Side-chain chemistry of a minibinder against lactoylglutathione lyase

How does a small helical protein hold on to a surface that is partly greasy and partly charged? This site on lactoylglutathione lyase from Eubacteriales presents aromatic and aliphatic side chains on its strands, with acidic and basic loops around them. Covering nonpolar surface is generally favorable, but taking water away from a charge is costly unless a partner replaces it.

The target sequence: MDKPIEDMRLAQIGFLVNDIEKTKKEFARFFGVEEPETVNSGEFEITKTQYRGEPAPKAKCYMTFFYFGDLQMELIQPNEEPSIWKEHLEQFGEGIHHISFNVKGMQKTISACEDWGMELLQKGEYRRGNGRYAFMDALDSLKVVVELLERDE

The starting design, a 72-residue minibinder: NDDDDENAEVDEDLLEALLEELLDRLDEIGPDMTNTDMQEVAAEVAAGIESPAYRRIVKNRLASLASAEYYI

Predicted complex (target, then binder):
């Protein structure tokens, strides 16, 4: 029986925050590193964000990244528009939102996660147009959102 | 350009050129590219910068900017 995740190397831990500039400064101070850049998630013409099955052309976020070897730590500050980031932040507050895995065959993997009992919460394309992500709801079973990451060949 | 701004943080034209090179090299690695790959290639792309402090600043900016292109 095929497991949903083939590559078990954890790629990312993602946080939702209210004030990314303030929180990234605290993390940079704690780690003793320079503050990373804050970047945006990109425009809908490329990202084509779908939130709970519906196009979400105004859903955007700011992001910043810290690195622990192969593990990436991401902070996300969503904008005020509907998105799974904003929904989760409103319901649960700031903190860890997701863990991420690199996958090959996004639609097949989404289907396997759904068969496992997870709901697809949001998906979209990276701002370079070179890959895609999906958030799968595993809060009841795994106590976290699972993110699937895929780059084009 | 020799502007007299001794407090300039990063040459943005240099950063743009290095970022373009970084992204091209990461695309060549393909879908198995890891965060370690990204960090190593960013360091290689910035290696021509002689000042260790400036090199580190540029390398870190490159990694941050590249991450937005490949991840959410």
């Amino acid at each position: 029986m095929d497991k949903p995740i083939e590559d078990m190397r954890l790629a990312q831990i993602g946080f939702l925050v209210n004030d990314i500039e303030k929180t990234k400064k605290e993390f940079a101070r704690f780690f003793g590193v320079e503050e990373p850049e804050t970047v945006n998630s990109g425009e809908f013409e490329i990202t084509k964000t779908q939130y709970r099955g519906e196009p979400a052309p105004k859903a955007k976020c700011y992001m910043t990244f810290f690195y622990f070897g192969d593990l990436q730590m991401e902070l996300i500050q969503p904008n005020e528009e509907p998105s799974i980031w904003k929904e989760h932040l409103e319901q649960f507050g700031e903190g860890i939102h997701h863990i991420s895995f690199n996958v090959k065959g996004m639609q097949k993997t989404i289907s396997a996660c759904e068969d496992w009992g997870m709901e697809l919460l949001q998906k979209g394309e990276y701002r370079r147009g070179n890959g895609r992500y999906a958030f799968m709801d595993a809060l009841d079973s795994l106590k976290v959102v699972v993110e699937l990451l895929e780059r084009d060949e | 350009n020799d502007d007299d701004d001794e407090n300039a943080e990063v040459d943005e034209d240099l950063l743009e050129a290095l970022l373009e090179e970084l992204l091209d090299r990461l695309d060549e690695i393909g879908p198995d590219m890891t965060n370690t790959d990204m960090q190593e290639v960013a360091a290689e792309v910035a290696a021509g910068i002689e000042s260790p402090a400036y090199r580190r600043i540029v390398k870190n900016r490159l990694a941050s900017l590249a991450s937005a292109e490949y991840y959410i």

All structures and binding effects here come from computation, not experiment. Each mutant is made from the best design so far, called the baseline, and is compared with it.

Q: The binder's Asn35, in helix 2, rests against target Tyr67 and Asp70. What does N35V do?

A: Predicted binding holds level, and the baseline stays. Valine touches the same residues, which suggests that the amide is dispensable in this setting.

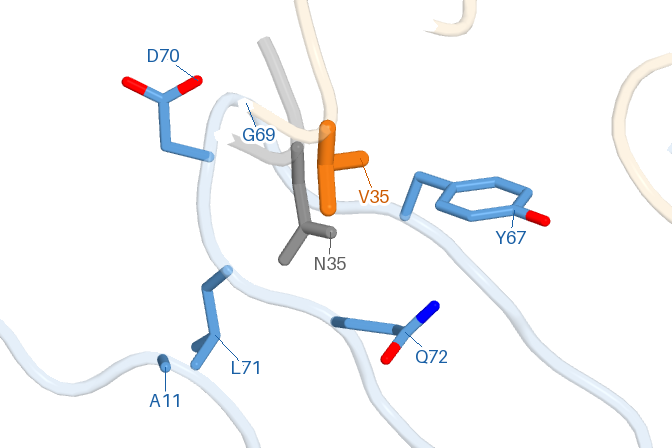
N35V, with the old side chain in gray, the new one in orange and target residues, including Tyr67 and Asp70, in blue. Each close-up shows one of several predicted models, with close polar atoms joined by dashes; a bond that most other predictions lack is treated as absent in the text.

Q: Leu19, in the binder's helix 1, has no lasting contact with the target. Does L19I matter?

A: There is no predicted gain or loss, so leucine remains. Isoleucine also stays clear of the target, and the helix seems to accept either branching pattern.

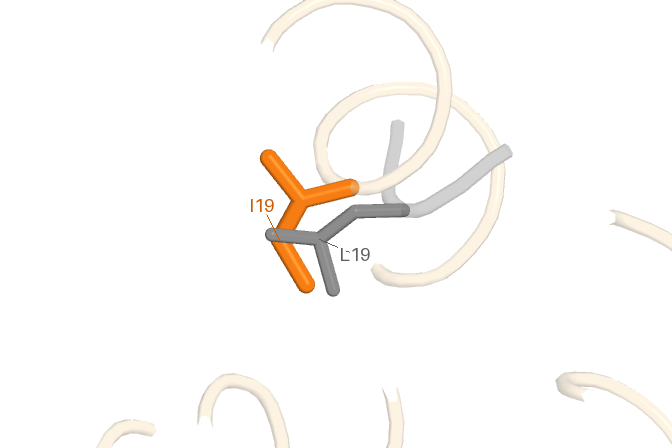
L19I, with no target residue near enough to draw.

Q: Ser51 sits in a binder loop and does not engage the target. What comes of S51R?

A: The prediction is essentially unchanged, and Ser51 stays. Despite its reach and charge, arginine finds no steady partner on the target.

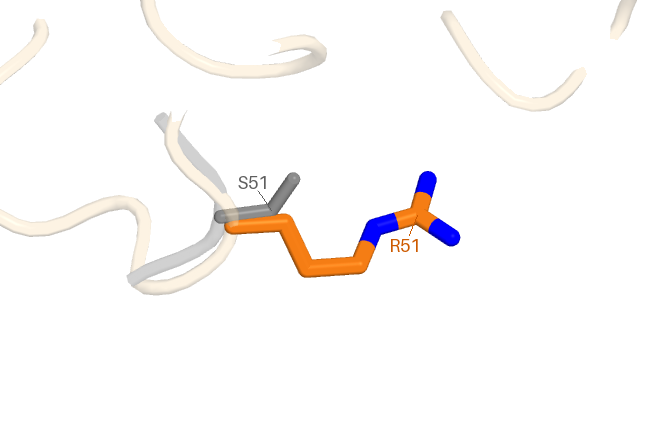
S51R, with the old binder overlaid on the new pose and no target residue within drawing range.

Q: Tyr71, in the binder's terminal loop, lies against target Phe65, Gln72 and Leu149. How does Y71F fare?

A: It ties with the baseline in predicted binding and is set aside. Phenylalanine keeps the same neighbors, so the hydroxyl appears to add little.

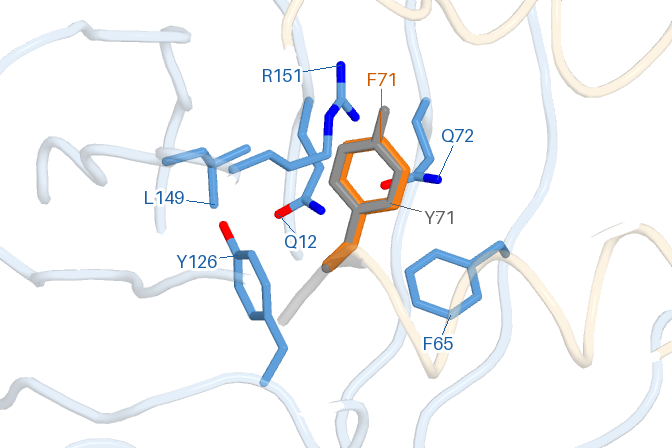
Y71F among target Phe65, Gln72, Leu149 and Arg151.

Q: Leu26, in the binder's helix 1, only grazes target Arg151. What happens with L26E?

A: The result is a large predicted loss, and leucine stays. The mutant cannot be placed reliably on the target, so its contacts are unknown. One plausible reading is that leucine supports the binder's own nonpolar packing, which a carboxylate would disturb even with an arginine nearby.

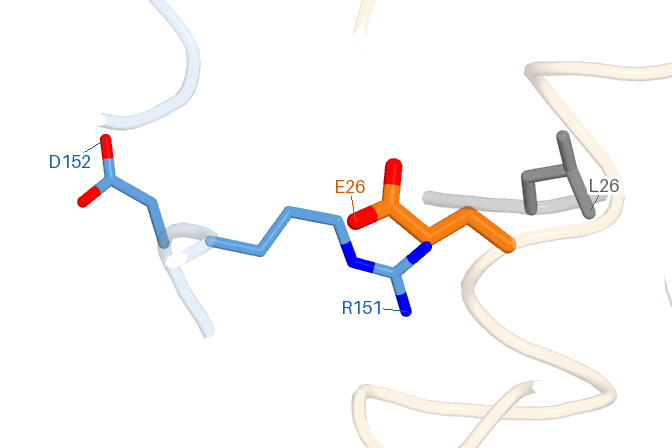
L26E beside target Arg151 and Asp152.

Q: Arg56, in the binder's helix 3, forms a salt bridge with target Glu34. What follows from R56P?

A: Predicted binding hardly moves, and the baseline keeps arginine. Proline makes no steady target contact. The bridge may be worth little because water competes for both charges, though the contacts do not explain why a proline is tolerated in this helix.

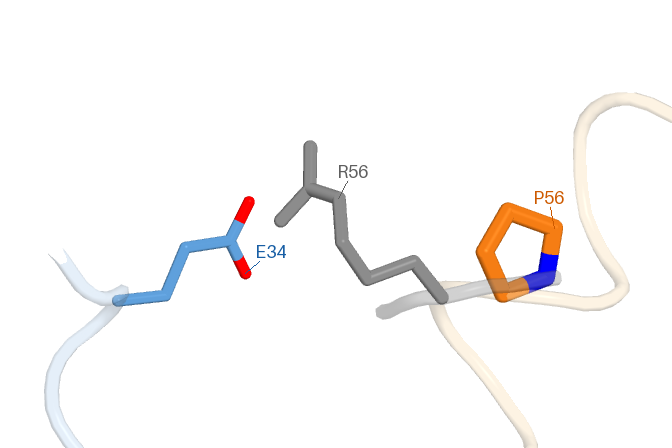
R56P near target Glu34.

Q: The binder ends in Ile72, which nestles among target Met63, Trp85, Tyr126 and Tyr133 while its backbone hydrogen-bonds to target Gln12. What about I72K?

A: This is a predicted loss, and isoleucine is retained. No trustworthy arrangement of the complex emerges. A charged amine is probably a poor substitute for a compact hydrocarbon among methionine and aromatic rings.

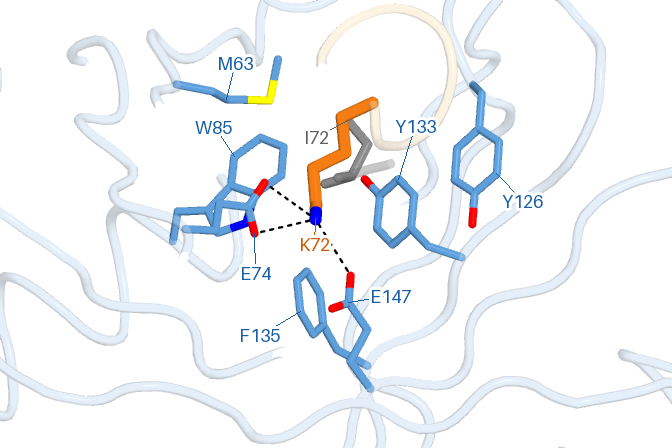
I72K with target Met63, Trp85, Tyr126 and Tyr133.

Q: Asp32, in the loop between the binder's first two helices, pairs its charge with target Lys104. What is the effect of D32L?

A: The two designs are predicted to bind about equally, so aspartate stays. Leucine gives up the salt bridge and merely brushes target Arg9 and Arg151. Hydrogen bonds from the binder to Arg151 rearrange and may compensate, or the bridge may simply contribute little.

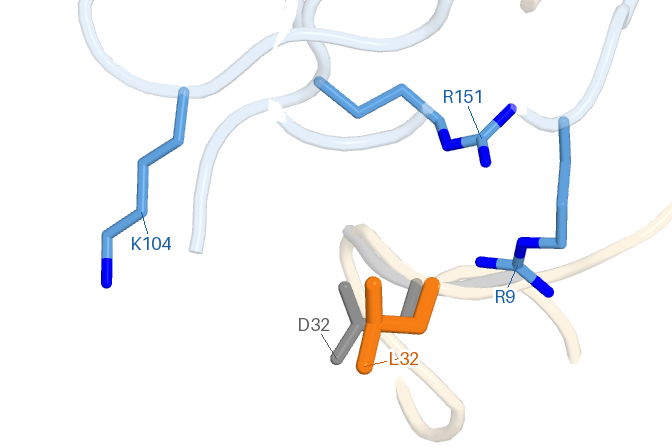
D32L near target Arg9, Lys104 and Arg151.

Q: Met33, in the same binder loop, makes only glancing contact with target Arg151. How does M33F compare?

A: It brings a predicted gain and becomes the baseline. Phe33 lies against Arg151 and hydrogen-bonds to it through the backbone, as the binder's Pro31 now does too, while binder Ser67 gains a hydrogen bond to target Gln72. An aromatic face suits arginine's flat, positive group, and this is a likely source of the gain. The backbone bond from position 33 seems insufficient alone, since it also appears in neutral mutants such as N35V and S51R.

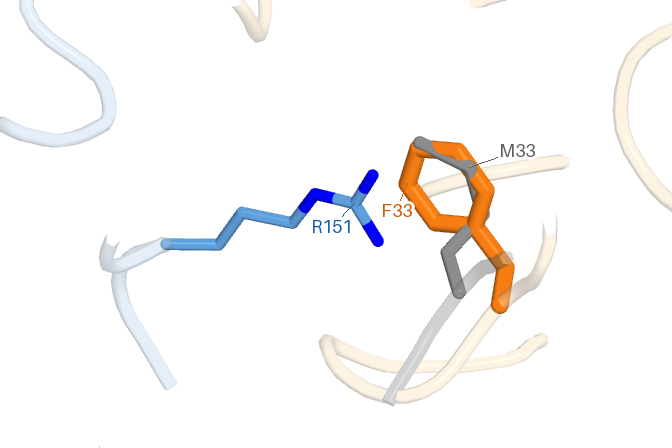
M33F beside target Arg151.

Q: Leu65, in the binder's helix 3, is just within reach of target Val39 and Arg127. Where does L65R lead?

A: To a predicted gain, and Arg65 joins Phe33 in the baseline. The arginine runs alongside target Glu37 and forms a salt bridge with it. Some contacts go, including binder Arg61's bridge to that same glutamate, so the charge pair has in effect moved. Position 65 may offer it better geometry.

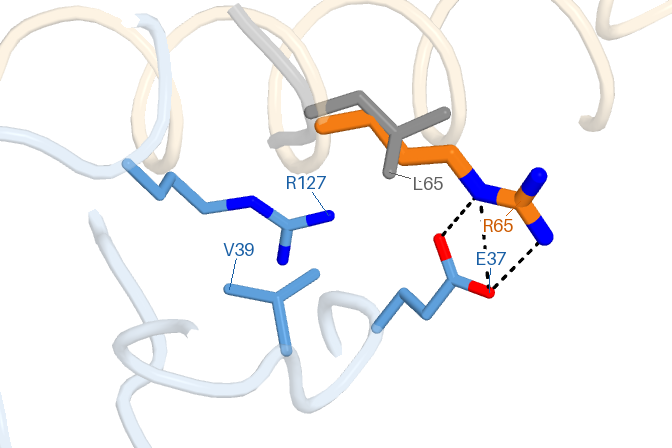
L65R with target Glu37, Val39 and Arg127.

Q: Ala8, in the binder's opening loop, has no regular partner on the target. Does A8V make a difference?

A: None to speak of is predicted, and alanine remains. Valine makes no steady contact either, so its added bulk presumably covers nothing on the target.

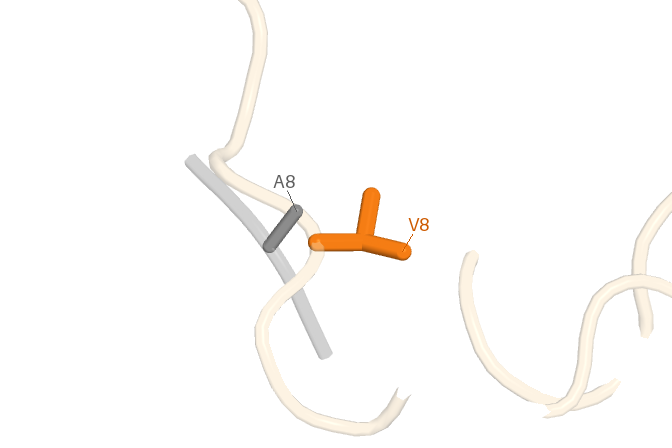
A8V, with no target residue close enough to show.

Q: In the current baseline, binder Tyr71 touches target Phe65, Gln72 and Leu149 and also hydrogen-bonds to Arg151. What does Y71E do?

A: The predicted outcome is a draw, and tyrosine stays. On the target, the glutamate forms a salt bridge with Arg151, hydrogen-bonds to Gln72 and touches Tyr126. Meanwhile binder Ile72 loses contact with target Ser41, Trp85 and Tyr126. The polar gains may offset the lost packing, which would explain why both phenylalanine and glutamate can stand in here.

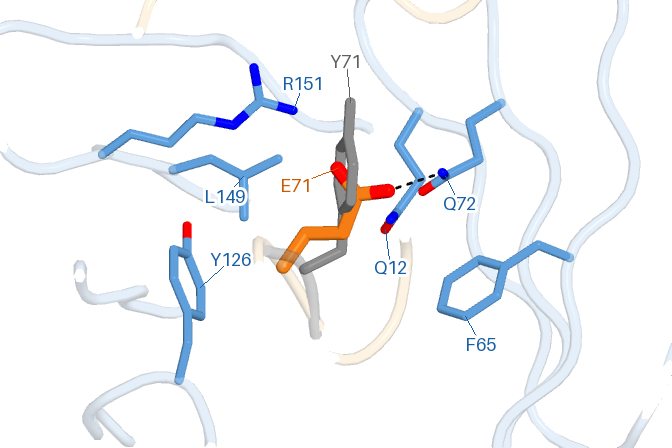
Y71E among target Phe65, Gln72, Tyr126 and Arg151.

Q: Asn60, in the binder's helix 3, hydrogen-bonds to target Glu34. How does N60Y turn out?

A: A loss is predicted, so the baseline keeps asparagine. Tyrosine bonds to the backbone of Glu34 and spreads over target Glu34, Glu35 and Pro36. These broader contacts do not account for the result, although the ring may shield acidic groups from water without balancing their charge.

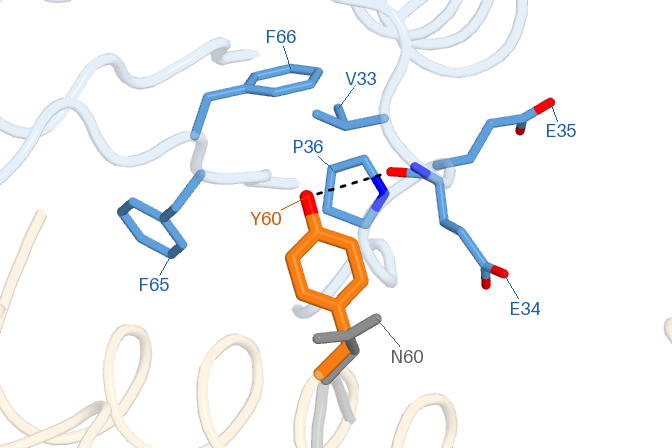
N60Y beside target Glu34, Glu35 and Pro36.

Q: Glu69, in the binder's helix 3, leans on target Arg127 and Arg128, with a salt bridge to the former and a backbone hydrogen bond to target Asn130. What results from E69Q?

A: Predicted binding is much the same, and glutamate stays. Glutamine loses the bridge but preserves the rest, and the backbone of binder Tyr70 gains a hydrogen bond to target Tyr126. Shape and backbone placement may count for more here than charge.

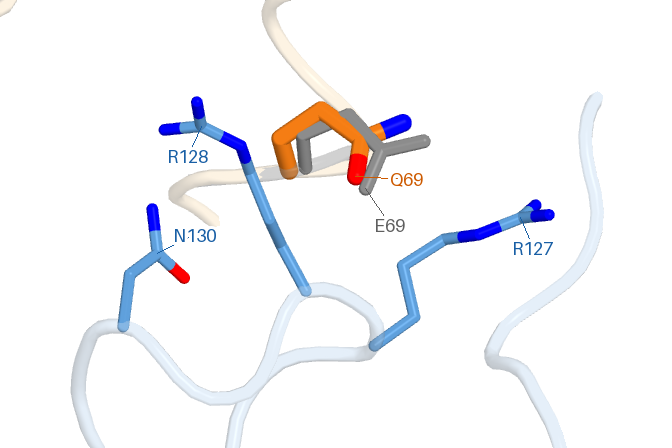
E69Q with target Arg127, Arg128 and Asn130.

Q: Ala63, in the binder's helix 3, touches target Tyr67 and hydrogen-bonds to it through the backbone. What should we expect of A63L?

A: The change gives a predicted gain and is carried into the baseline. Leucine makes the same kinds of contact, but its larger side chain probably covers the ring more fully. The binder's helix 2 also adjusts: Asn35 gains hydrogen bonds to target Ala11 and Asp70, and Gln39 to target Gly69, while binder Asn35 and Met38 let go of Tyr67. Either effect could contribute.

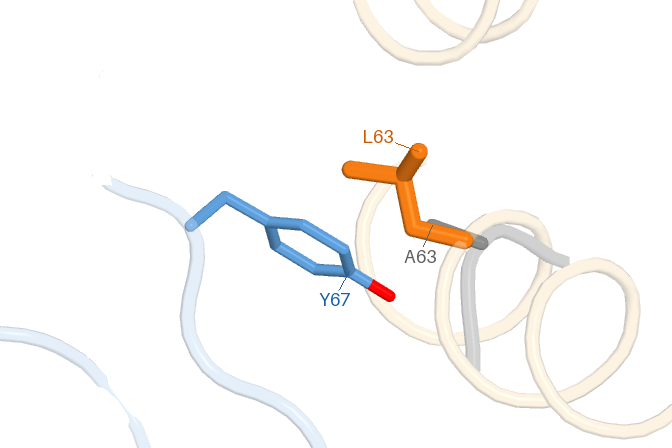
A63L beside target Tyr67.

Q: The binder's terminal Ile72 now sits against target Met63, Trp85 and Tyr133. What happens with I72H?

A: Histidine gives a predicted loss and is not kept. It touches all those residues and adds target Tyr126, so the list of neighbors offers no explanation. Taken with I72K, the result suggests that this pocket prefers a nonpolar side chain to a polar or charged one.

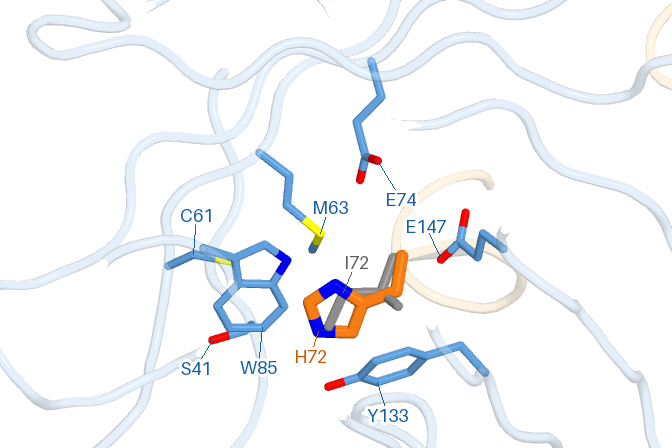
I72H with target Met63, Trp85 and Tyr133.

The best design overall combines M33F, L65R and A63L, and shows a large predicted gain over the start, with a confidently modelled interface.

Its sequence: NDDDDENAEVDEDLLEALLEELLDRLDEIGPDFTNTDMQEVAAEVAAGIESPAYRRIVKNRLLSRASAEYYI

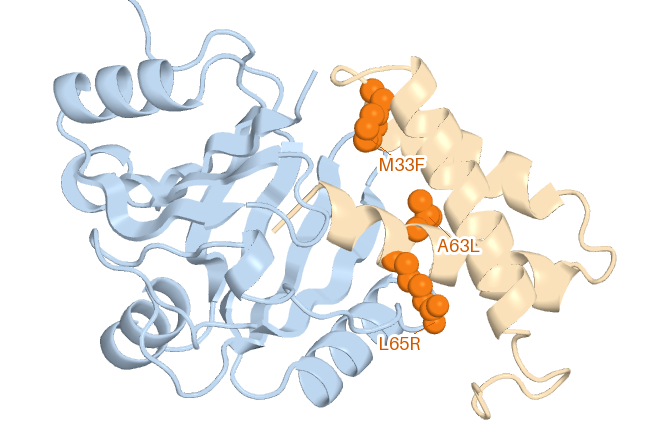
The whole final complex, with the target in pale blue, the binder in pale orange and the side chains that differ from the start as orange spheres.

What, then, does this target want from a binder? The predictions favor an aromatic ring at position 33 against target Arg151, a sizeable aliphatic side chain at 63 against target Tyr67, and arginine at 65 beside target Glu37. They favor keeping nonpolar isoleucine at 72, in the target pocket of Met63, Trp85 and Tyr133. Around these positions, hydrogen bonds involving the binder's backbone hold it to target Asp70, Asn130 and Arg151.

The predictions leave freedom at binder position 71, where tyrosine, phenylalanine and glutamate fare alike, and the salt bridges from positions 32, 56 and 69 can each be given up singly. They argue against lysine or histidine at 72, against replacing the small, polar Asn60 with tyrosine, and most strongly against putting glutamate in place of Leu26, even though that leucine scarcely meets the target.